The target was cyclic pyranopterin monophosphate synthase from a bdelloid rotifer (Bdelloidea), an enzyme of molybdenum cofactor biosynthesis. The site was a mostly helical surface carrying both nonpolar and charged side chains, and the binder was a 94-residue minibinder.

Target sequence: MFSLLTKFPSFVFNRFGYQFASSSSSSTFSHITPDGNITMVDIGEKKSTQRQAIVEATVKFPDSHTFQSYFNITTKKGDARLCSKLAGILAAKRTSDLIPLCHQLPLSHIDIEYEHKHEENEVLVRCICSTNYQTGVEMEAMVGATIAAVTIYDMCKALSKSIEIRNIRLVEKTGGKSSIHSK

Starting binder sequence: SEEIEKEKEEFVEKALKLLVKAARSGMFDPQIAELMKFFARILAKNFKKEIKPIAEKWIKIFEKVKEEVKDSPLRVEAVETVIEALKKVKSEPN

Predicted starting complex, target first:
């Protein structure tokens, strides 16, 4: 079973060969010198590396009827997912306009994927962001997943006002100071 | 039935507003352009009934947006695709 490959296209492993490998160069933002002084590492010395983050948001529908209405519209006509994907990707690219203290980053790749959990009446919204840059892309992935989930809520609120957005979380981070892998 | 049809009309209006926002985005790029073009084609294919009564209004809106973004060939191409999709729906028999 290659469940990671079925959730991400097979070339995701090939394209993001770094996603499970960590760069050793990102740990040196500050030091204490032998005489007790604090020095800051010049960010200009930090090399660009391949960085990836995956954030997941859960959209919970209140019952199976409401979920099936969403699912049938989305999978057969593609309207709610396309709206959600466009809105989320646009928002992720503009994260510096939305999140204080975030700098604009060049994204080399961004996509939003959907996993439908029929037993739970949920859709998992995953935003995958990559860059080849000096800092990570966690906030871009966070904004992308969040706005995509909110867009699903907005497009579906006529079906139910009891739709919830839950568990917005970082599920994978690679290429930075540490790597995070979550189910 | 009547509630579902109102929902489809509201969806189409929201989707067209989002396409305007995307065309004007400061972070516009080839990925956004391709998503816009694809979404416009899906809207025109699946929501003809809902688009037809509002097509003339939205064609005028997108023509204005096209002039606003005239210095960006990539944006112009995406906006033209939306306009063409709307015109095709407007001109189709019922």
């Amino acid at each position: 079973m290659f469940s990671l490959l079925t959730k991400f296209p097979s070339f995701v492993f090939n394209r993001f060969g770094y996603q499970f490998a960590s760069s050793s160069s990102s740990s040196t933002f500050s030091h204490i010198t032998p005489d007790g002084n604090i020095t800051m590492v010049d960010i200009g010395e930090k090399k660009s590396t391949q960085r990836q983050a995956i954030v997941e948001a859960t959209v919970k529908f209140p019952d199976s009827h409401t979920f099936q209405s969403y699912f049938n519209i989305t999978t057969k006509k593609g309207d709610a997912r396309l709206c959600s994907k466009l809105a989320g990707i646009l928002a992720a690219k503009r994260t510096s306009d939305l999140i204080p203290l975030c700098h604009q980053l060049p994204l080399s790749h961004i996509d939003i994927e959907y996993e439908h959990k029929h037993e739970e009446n949920e859709v998992l919204v995953r935003c995958i962001c990559s860059t080849n840059y000096q800092t990570g892309v966690e906030m871009e992935a966070m904004v992308g997943a969040t706005i995509a989930a909110v867009t699903i809520y907005d497009m579906c609120k006529a079906l139910s006002k009891s739709i919830e957005i839950r568990n917005i979380r970082l599920v994978e981070k690679t290429g930075g100071k540490s790597s995070i892998h979550s189910k | 039935s009547e509630e579902i049809e109102k929902e489809k009309e509201e969806f189409v209006e929201k989707a067209l507003k989002l396409l305007v926002k995307a065309a004007r985005s400061g972070m516009f790029d080839p990925q956004i352009a391709e998503l816009m073009k694809f979404f416009a084609r899906i809207l025109a294919k699946n929501f003809k009934k809902e688009i037809k009564p509002i097509a003339e209004k939205w064609i005028k809106i997108f023509e204005k947006v096209k002039e606003e973004v005239k210095d960006s060939p990539l944006r112009v191409e995406a906006v033209e695709t939306v306009i063409e999709a709307l015109k095709k729906v407007k001109s189709e028999p019922n």

All structures and effects on binding were computed rather than measured, and the predictions may be mistaken. Each variant was made from the working design, the best one up to that point, and compared with it.

I42N, in the binder's second helix, came out ahead in the prediction. The starting design could not be placed reliably on the target, whereas this variant could, with Asn42 against target Leu82. A small polar side chain may have suited the spot better than a branched nonpolar one, though there were no earlier contacts to compare. I42N was carried forward.

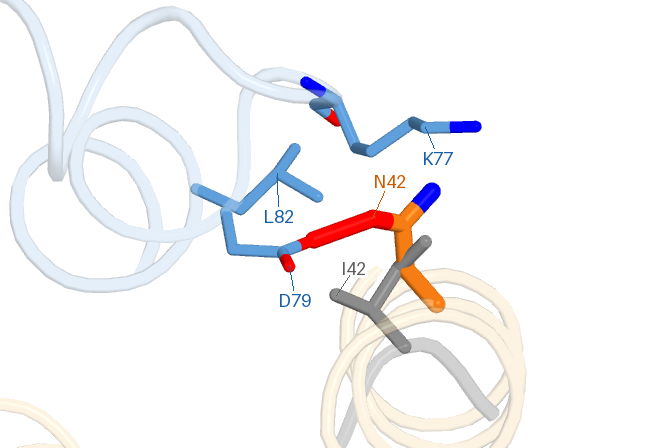
I42N, with the old side chain in gray, the new one in orange, and target Lys77, Asp79 and Leu82 in blue. These views use one predicted model apiece and draw its polar contacts as dashes; the description keeps to bonds found in a majority of the models.

L18P, in the first helix, was predicted to be deleterious. Leu18 had rested on target Cys83, Leu86 and Ala87, and proline reached only Cys83. Proline also lacks the amide hydrogen that a helix uses for backbone bonding, so it probably cost both packing and helix stability. Leucine stayed.

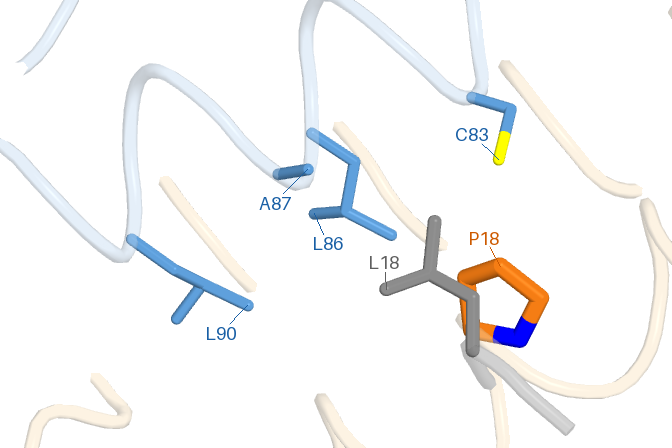
L18P beside target Cys83, Leu86, Ala87 and Leu90.

F39W, in the second helix, fell behind in the prediction and was dropped. Tryptophan met the same target residues as phenylalanine, Leu82 and Cys83, so the larger ring found no new partner. It may have been too bulky, although the contacts did not show a clear cause.

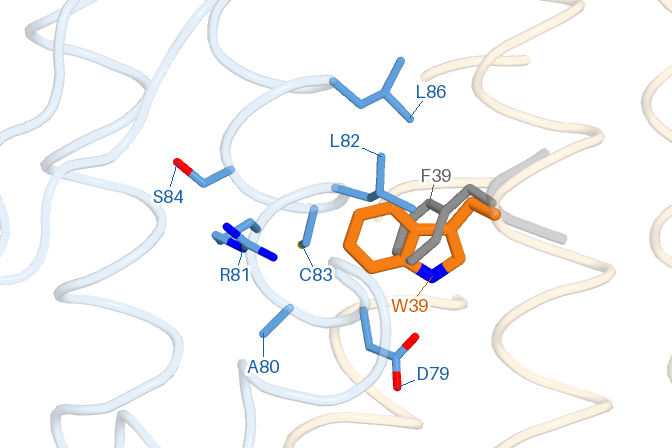
F39W with target Asp79 through Ser84 and Leu86.

The first-helix mutation K14H was predicted to be deleterious. Lys14 had formed a salt bridge with target Asp154 and a hydrogen bond to its backbone, while the shorter, mostly uncharged histidine only grazed that residue. Removing a positive charge near target Lys157 apparently did not make up for the loss, and lysine was retained.

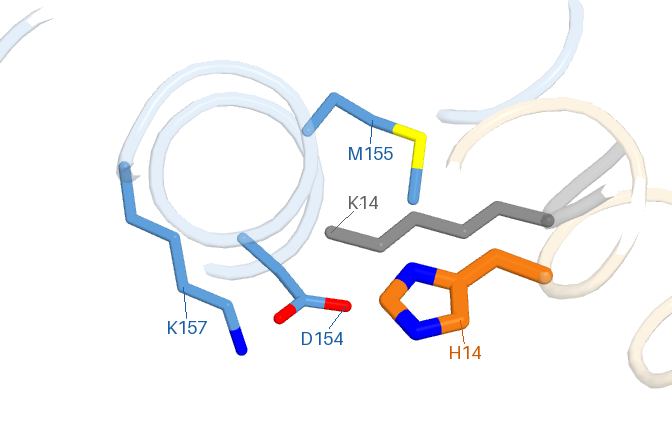
K14H near target Asp154, Met155 and Lys157.

With L18F, the first helix took an aromatic ring, and the variant came out behind in the prediction. Phe18 kept leucine's contacts with target Cys83, Leu86 and Ala87 and added Leu90, but binder Phe11 and Phe47 both came away from target Asp79. The ring may have shifted how the helices sat. The working design kept Leu18.

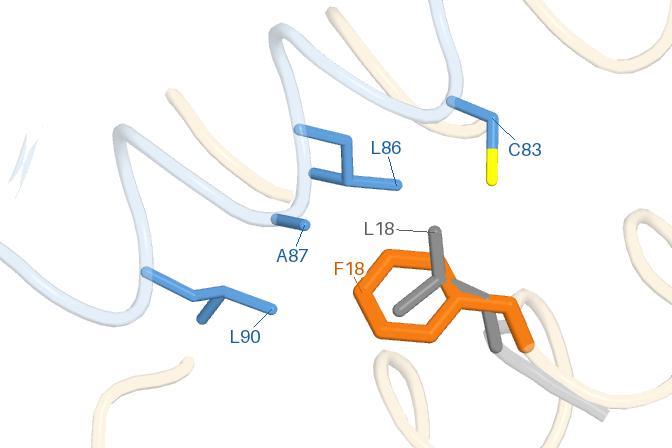
L18F against target Cys83, Leu86, Ala87 and Leu90.

I32W, in the second helix, was predicted to be strongly deleterious and was discarded. Ile32 had nestled among target Leu86, Leu90 and Lys93, and with tryptophan there the binder no longer had a dependable placement. The space was probably too tight for an indole ring.

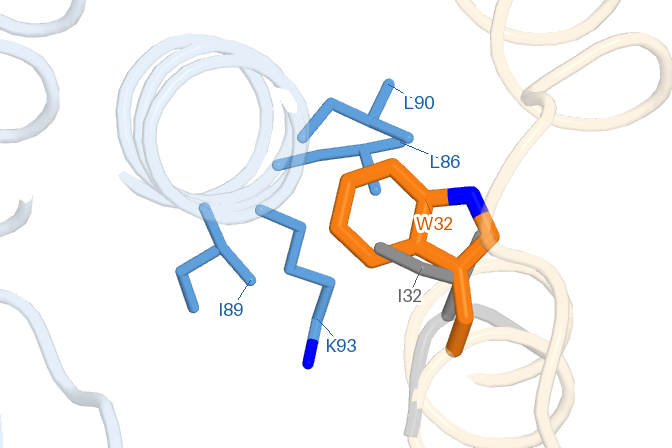
I32W laid onto the earlier design's pose, with target Leu86, Ile89, Leu90 and Lys93.

The second-helix pair Q31V/F39R came out far behind in the prediction. Gln31 had hydrogen-bonded to target Lys93 and the backbone of Ile110, and Phe39 had covered target Leu82 and Cys83. The variant's position on the target was uncertain. Valine's side chain cannot form those bonds, and arginine brings a charge to a nonpolar patch, so either could have been responsible. Neither was kept.

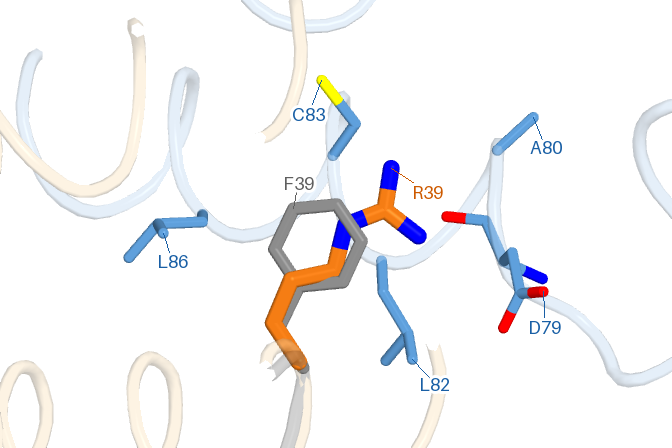
F39R laid onto the earlier design's pose, with target Asp79, Ala80, Leu82, Cys83 and Leu86.

E7F, early in the first helix, was predicted to be strongly beneficial. Glu7 had leaned only on target Leu159, whereas phenylalanine lay against Ile73, Met155 and Cys156 as well. Filling this hydrophobic cluster with a ring in place of a carboxylate was the likely reason for the gain. E7F joined I42N in the working design.

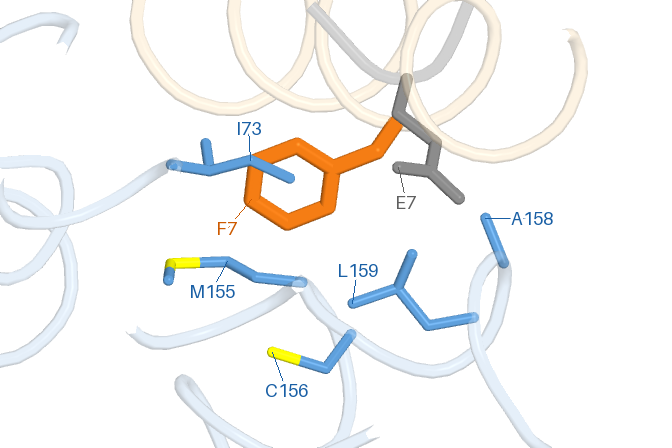
E7F among target Ile73, Met155, Cys156, Ala158 and Leu159.

A22L/Q31E, one mutation in each helix, landed far behind in the prediction and was set aside. Leu22 added target Leu90 to alanine's contact with Leu86, and Glu31 exchanged the hydrogen bonds to target Lys93 and Ile110 for a salt bridge with Lys93. Nearby, binder Leu18 lost target Ala87 and binder Ile32 lost target Leu86. Crowding by leucine and the missing backbone bond were both plausible causes.

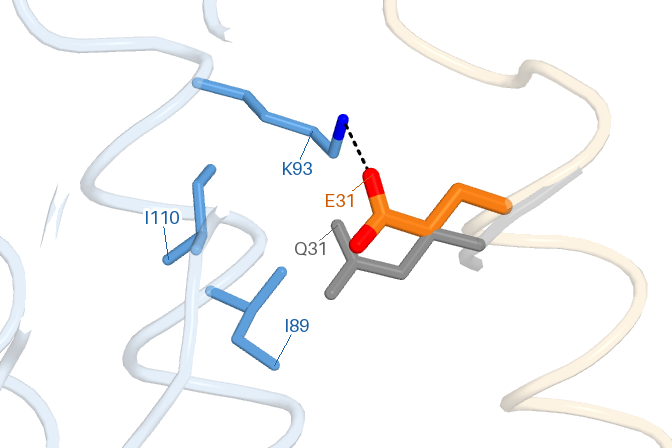
Q31E with target Ile89, Lys93 and Ile110.

E3A/K14I, both in the first helix, was predicted to be neutral and was not adopted. Binder position 3 only skimmed the target before and after. Ile14 gave up lysine's polar bonds to target Asp154 but still packed against it, with no charge near target Lys157. The salt bridge thus seemed replaceable here, perhaps because isoleucine held a contact that histidine had not.

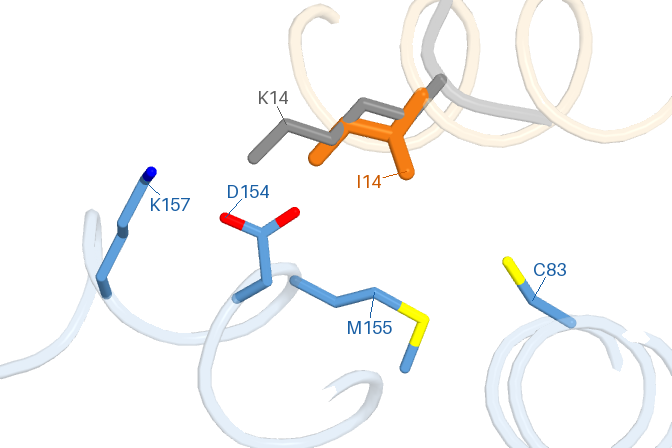
K14I near target Cys83, Asp154, Met155 and Lys157.

E10P came out level in the prediction. Glutamate and proline alike only brushed target Ala158, so this first-helix position had little interface to lose. Proline's usual cost to a helix did not show in the outcome, and the working design was unchanged.

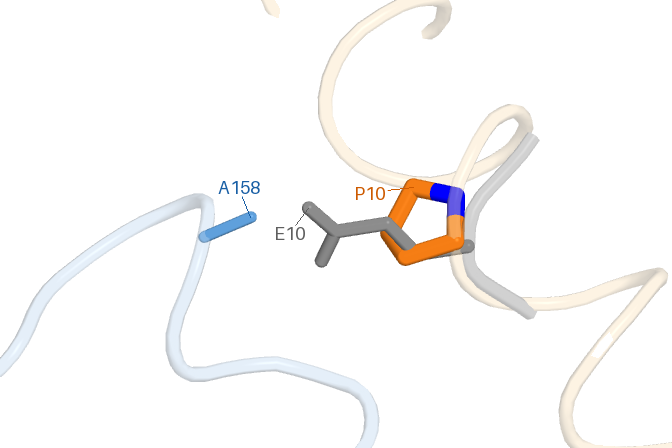
E10P beside target Ala158.

L18Q/I32Y, spanning both helices, was predicted to be highly deleterious. Leu18 and Ile32 had together covered the target's nonpolar stretch around Leu86, and without them no trustworthy binding arrangement emerged. Glutamine's polarity, tyrosine's bulk or both may have been at fault. Both original residues stayed.

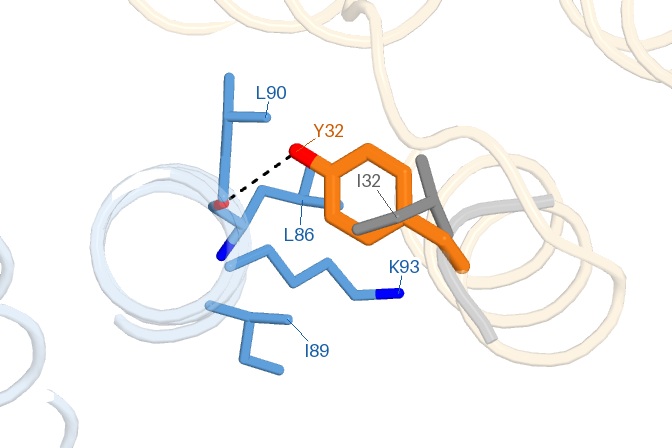
I32Y with target Leu86, Ile89, Leu90 and Lys93.

F38E/F39L, at adjacent second-helix positions, came out ahead in the prediction. Like the rings they replaced, Glu38 lay on target Leu82, and Leu39 on target Leu82 and Cys83. Farther off, binder Phe7 and Phe11 both gained target Thr74, and Phe7 traded target Met155 for Ala158. Smaller side chains may have let the binder settle differently, but neither mutation could be credited alone. Both entered the working design.

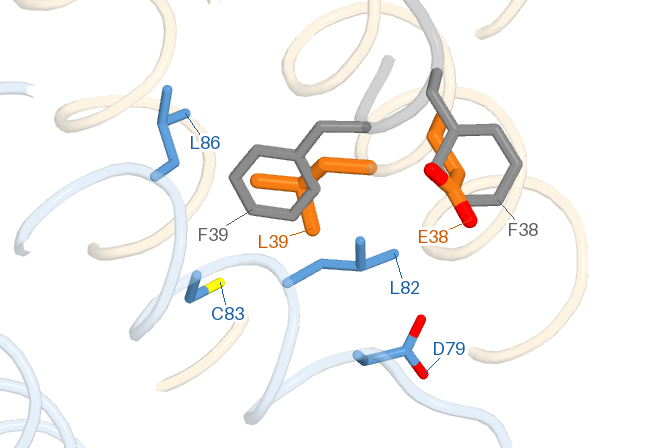
F38E/F39L against target Asp79, Leu82, Cys83 and Leu86.

A22L/M27D, in the first helix and the following loop, was predicted to be strongly deleterious and was dropped. Asp27 kept methionine's contacts with target Lys93 and Arg94, adding Leu90 and a salt bridge to Arg94, while Leu22 remained on target Leu86. However, binder Leu18 lost target Ala87, and binder Ile32 lost target Leu90 and Lys93. Similar loosening in both A22L variants suggested that leucine acted as a wedge, though it was never tested alone.

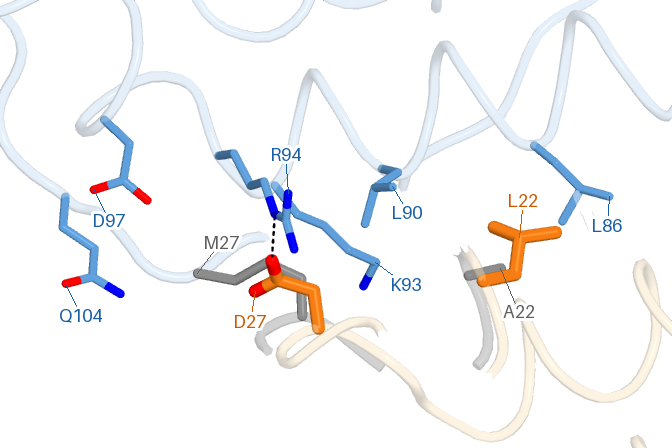
A22L/M27D with target Leu86, Leu90, Lys93, Arg94, Asp97 and Gln104.

The loop mutation M27W was neutral in the prediction. Tryptophan preserved the contacts with target Lys93 and Arg94, reached Asp97 and Gln104, and hydrogen-bonded to Asp97. Why this extra contact brought no advantage was unclear, and Met27 remained.

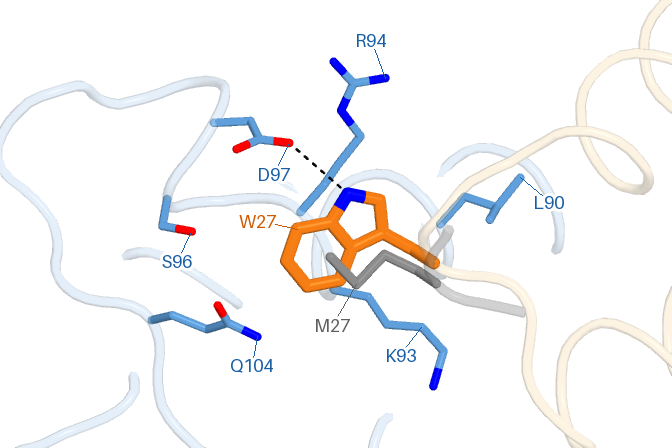
M27W near target Leu90, Lys93, Arg94, Ser96, Asp97 and Gln104.

E3F, near the binder's amino terminus, came out about even in the prediction and was not kept. Glu3 had scarcely reached target Ala158 and Leu159. Phenylalanine made fuller contact with Leu159, but binder Phe7 lost target Cys156, so the two changes may have offset each other.

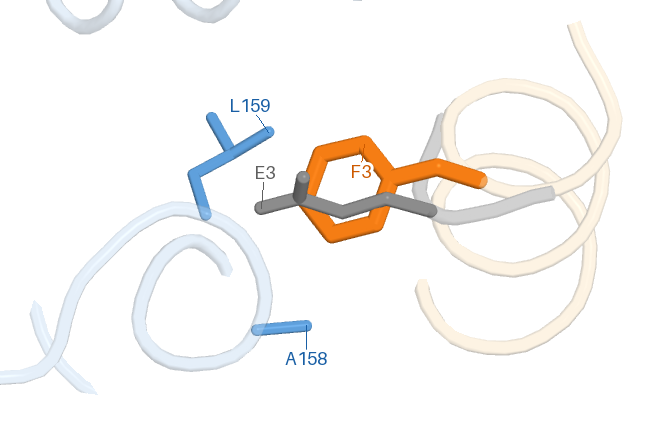
E3F beside target Ala158 and Leu159.

D29L, in the loop between the helices, fell far behind in the prediction. Asp29 had formed a salt bridge with target Lys93, whereas leucine could only lie against it, and binder Met27 lost target Arg94. Aspartate probably mattered for pairing with the lysine's charge and may also have shaped the loop, so it was retained.

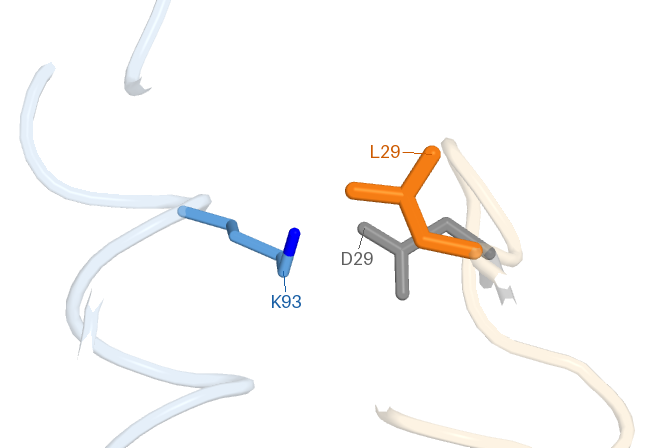
D29L next to target Lys93.

The best design overall carried E7F/F38E/F39L/I42N. It came out far ahead of the start in the prediction, with a confidently modelled interface.

Final binder sequence: SEEIEKFKEEFVEKALKLLVKAARSGMFDPQIAELMKELARNLAKNFKKEIKPIAEKWIKIFEKVKEEVKDSPLRVEAVETVIEALKKVKSEPN

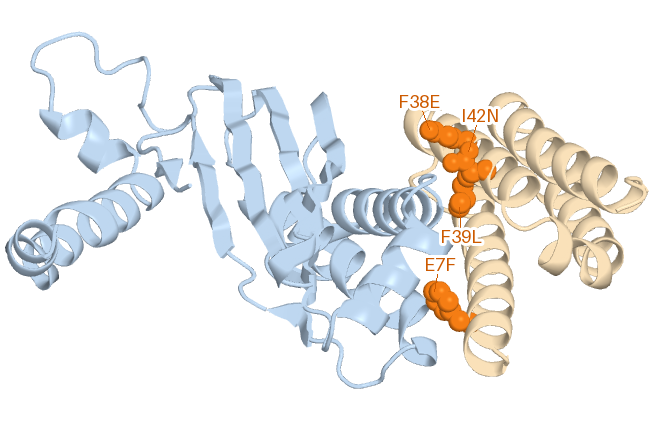
The final complex, with the target in pale blue, the binder in pale orange, and the E7F/F38E/F39L/I42N side chains as orange spheres.

Against this target, the predictions favored closely fitted hydrophobic side chains bordered by polar ones. An aromatic ring at binder position 7 suited the cluster around target Ile73, Cys156 and Leu159, with binder Phe11 alongside. Medium-sized aliphatic residues at binder positions 18, 32 and 39 covered the target helix from Leu82 to Leu90, although Leu39 was only assessed together with Glu38. Alanine appeared the safer choice at position 22.

Among the binder's polar residues, the predictions favored asparagine over isoleucine at position 42 and aspartate at 29, facing target Lys93. Binder Gln31 bonded to the same lysine but was never changed alone. Position 14 seemed to need contact with target Asp154, through either charge or packing, while positions 3, 10 and 27 tolerated some changes without gain. The predictions argued against large rings at 18 and 32, tryptophan at 39, proline at 18, histidine at 14 and trading the salt bridge at 29 for nonpolar contact. Less certainly, they also disfavored polar or charged side chains at 18 and 39.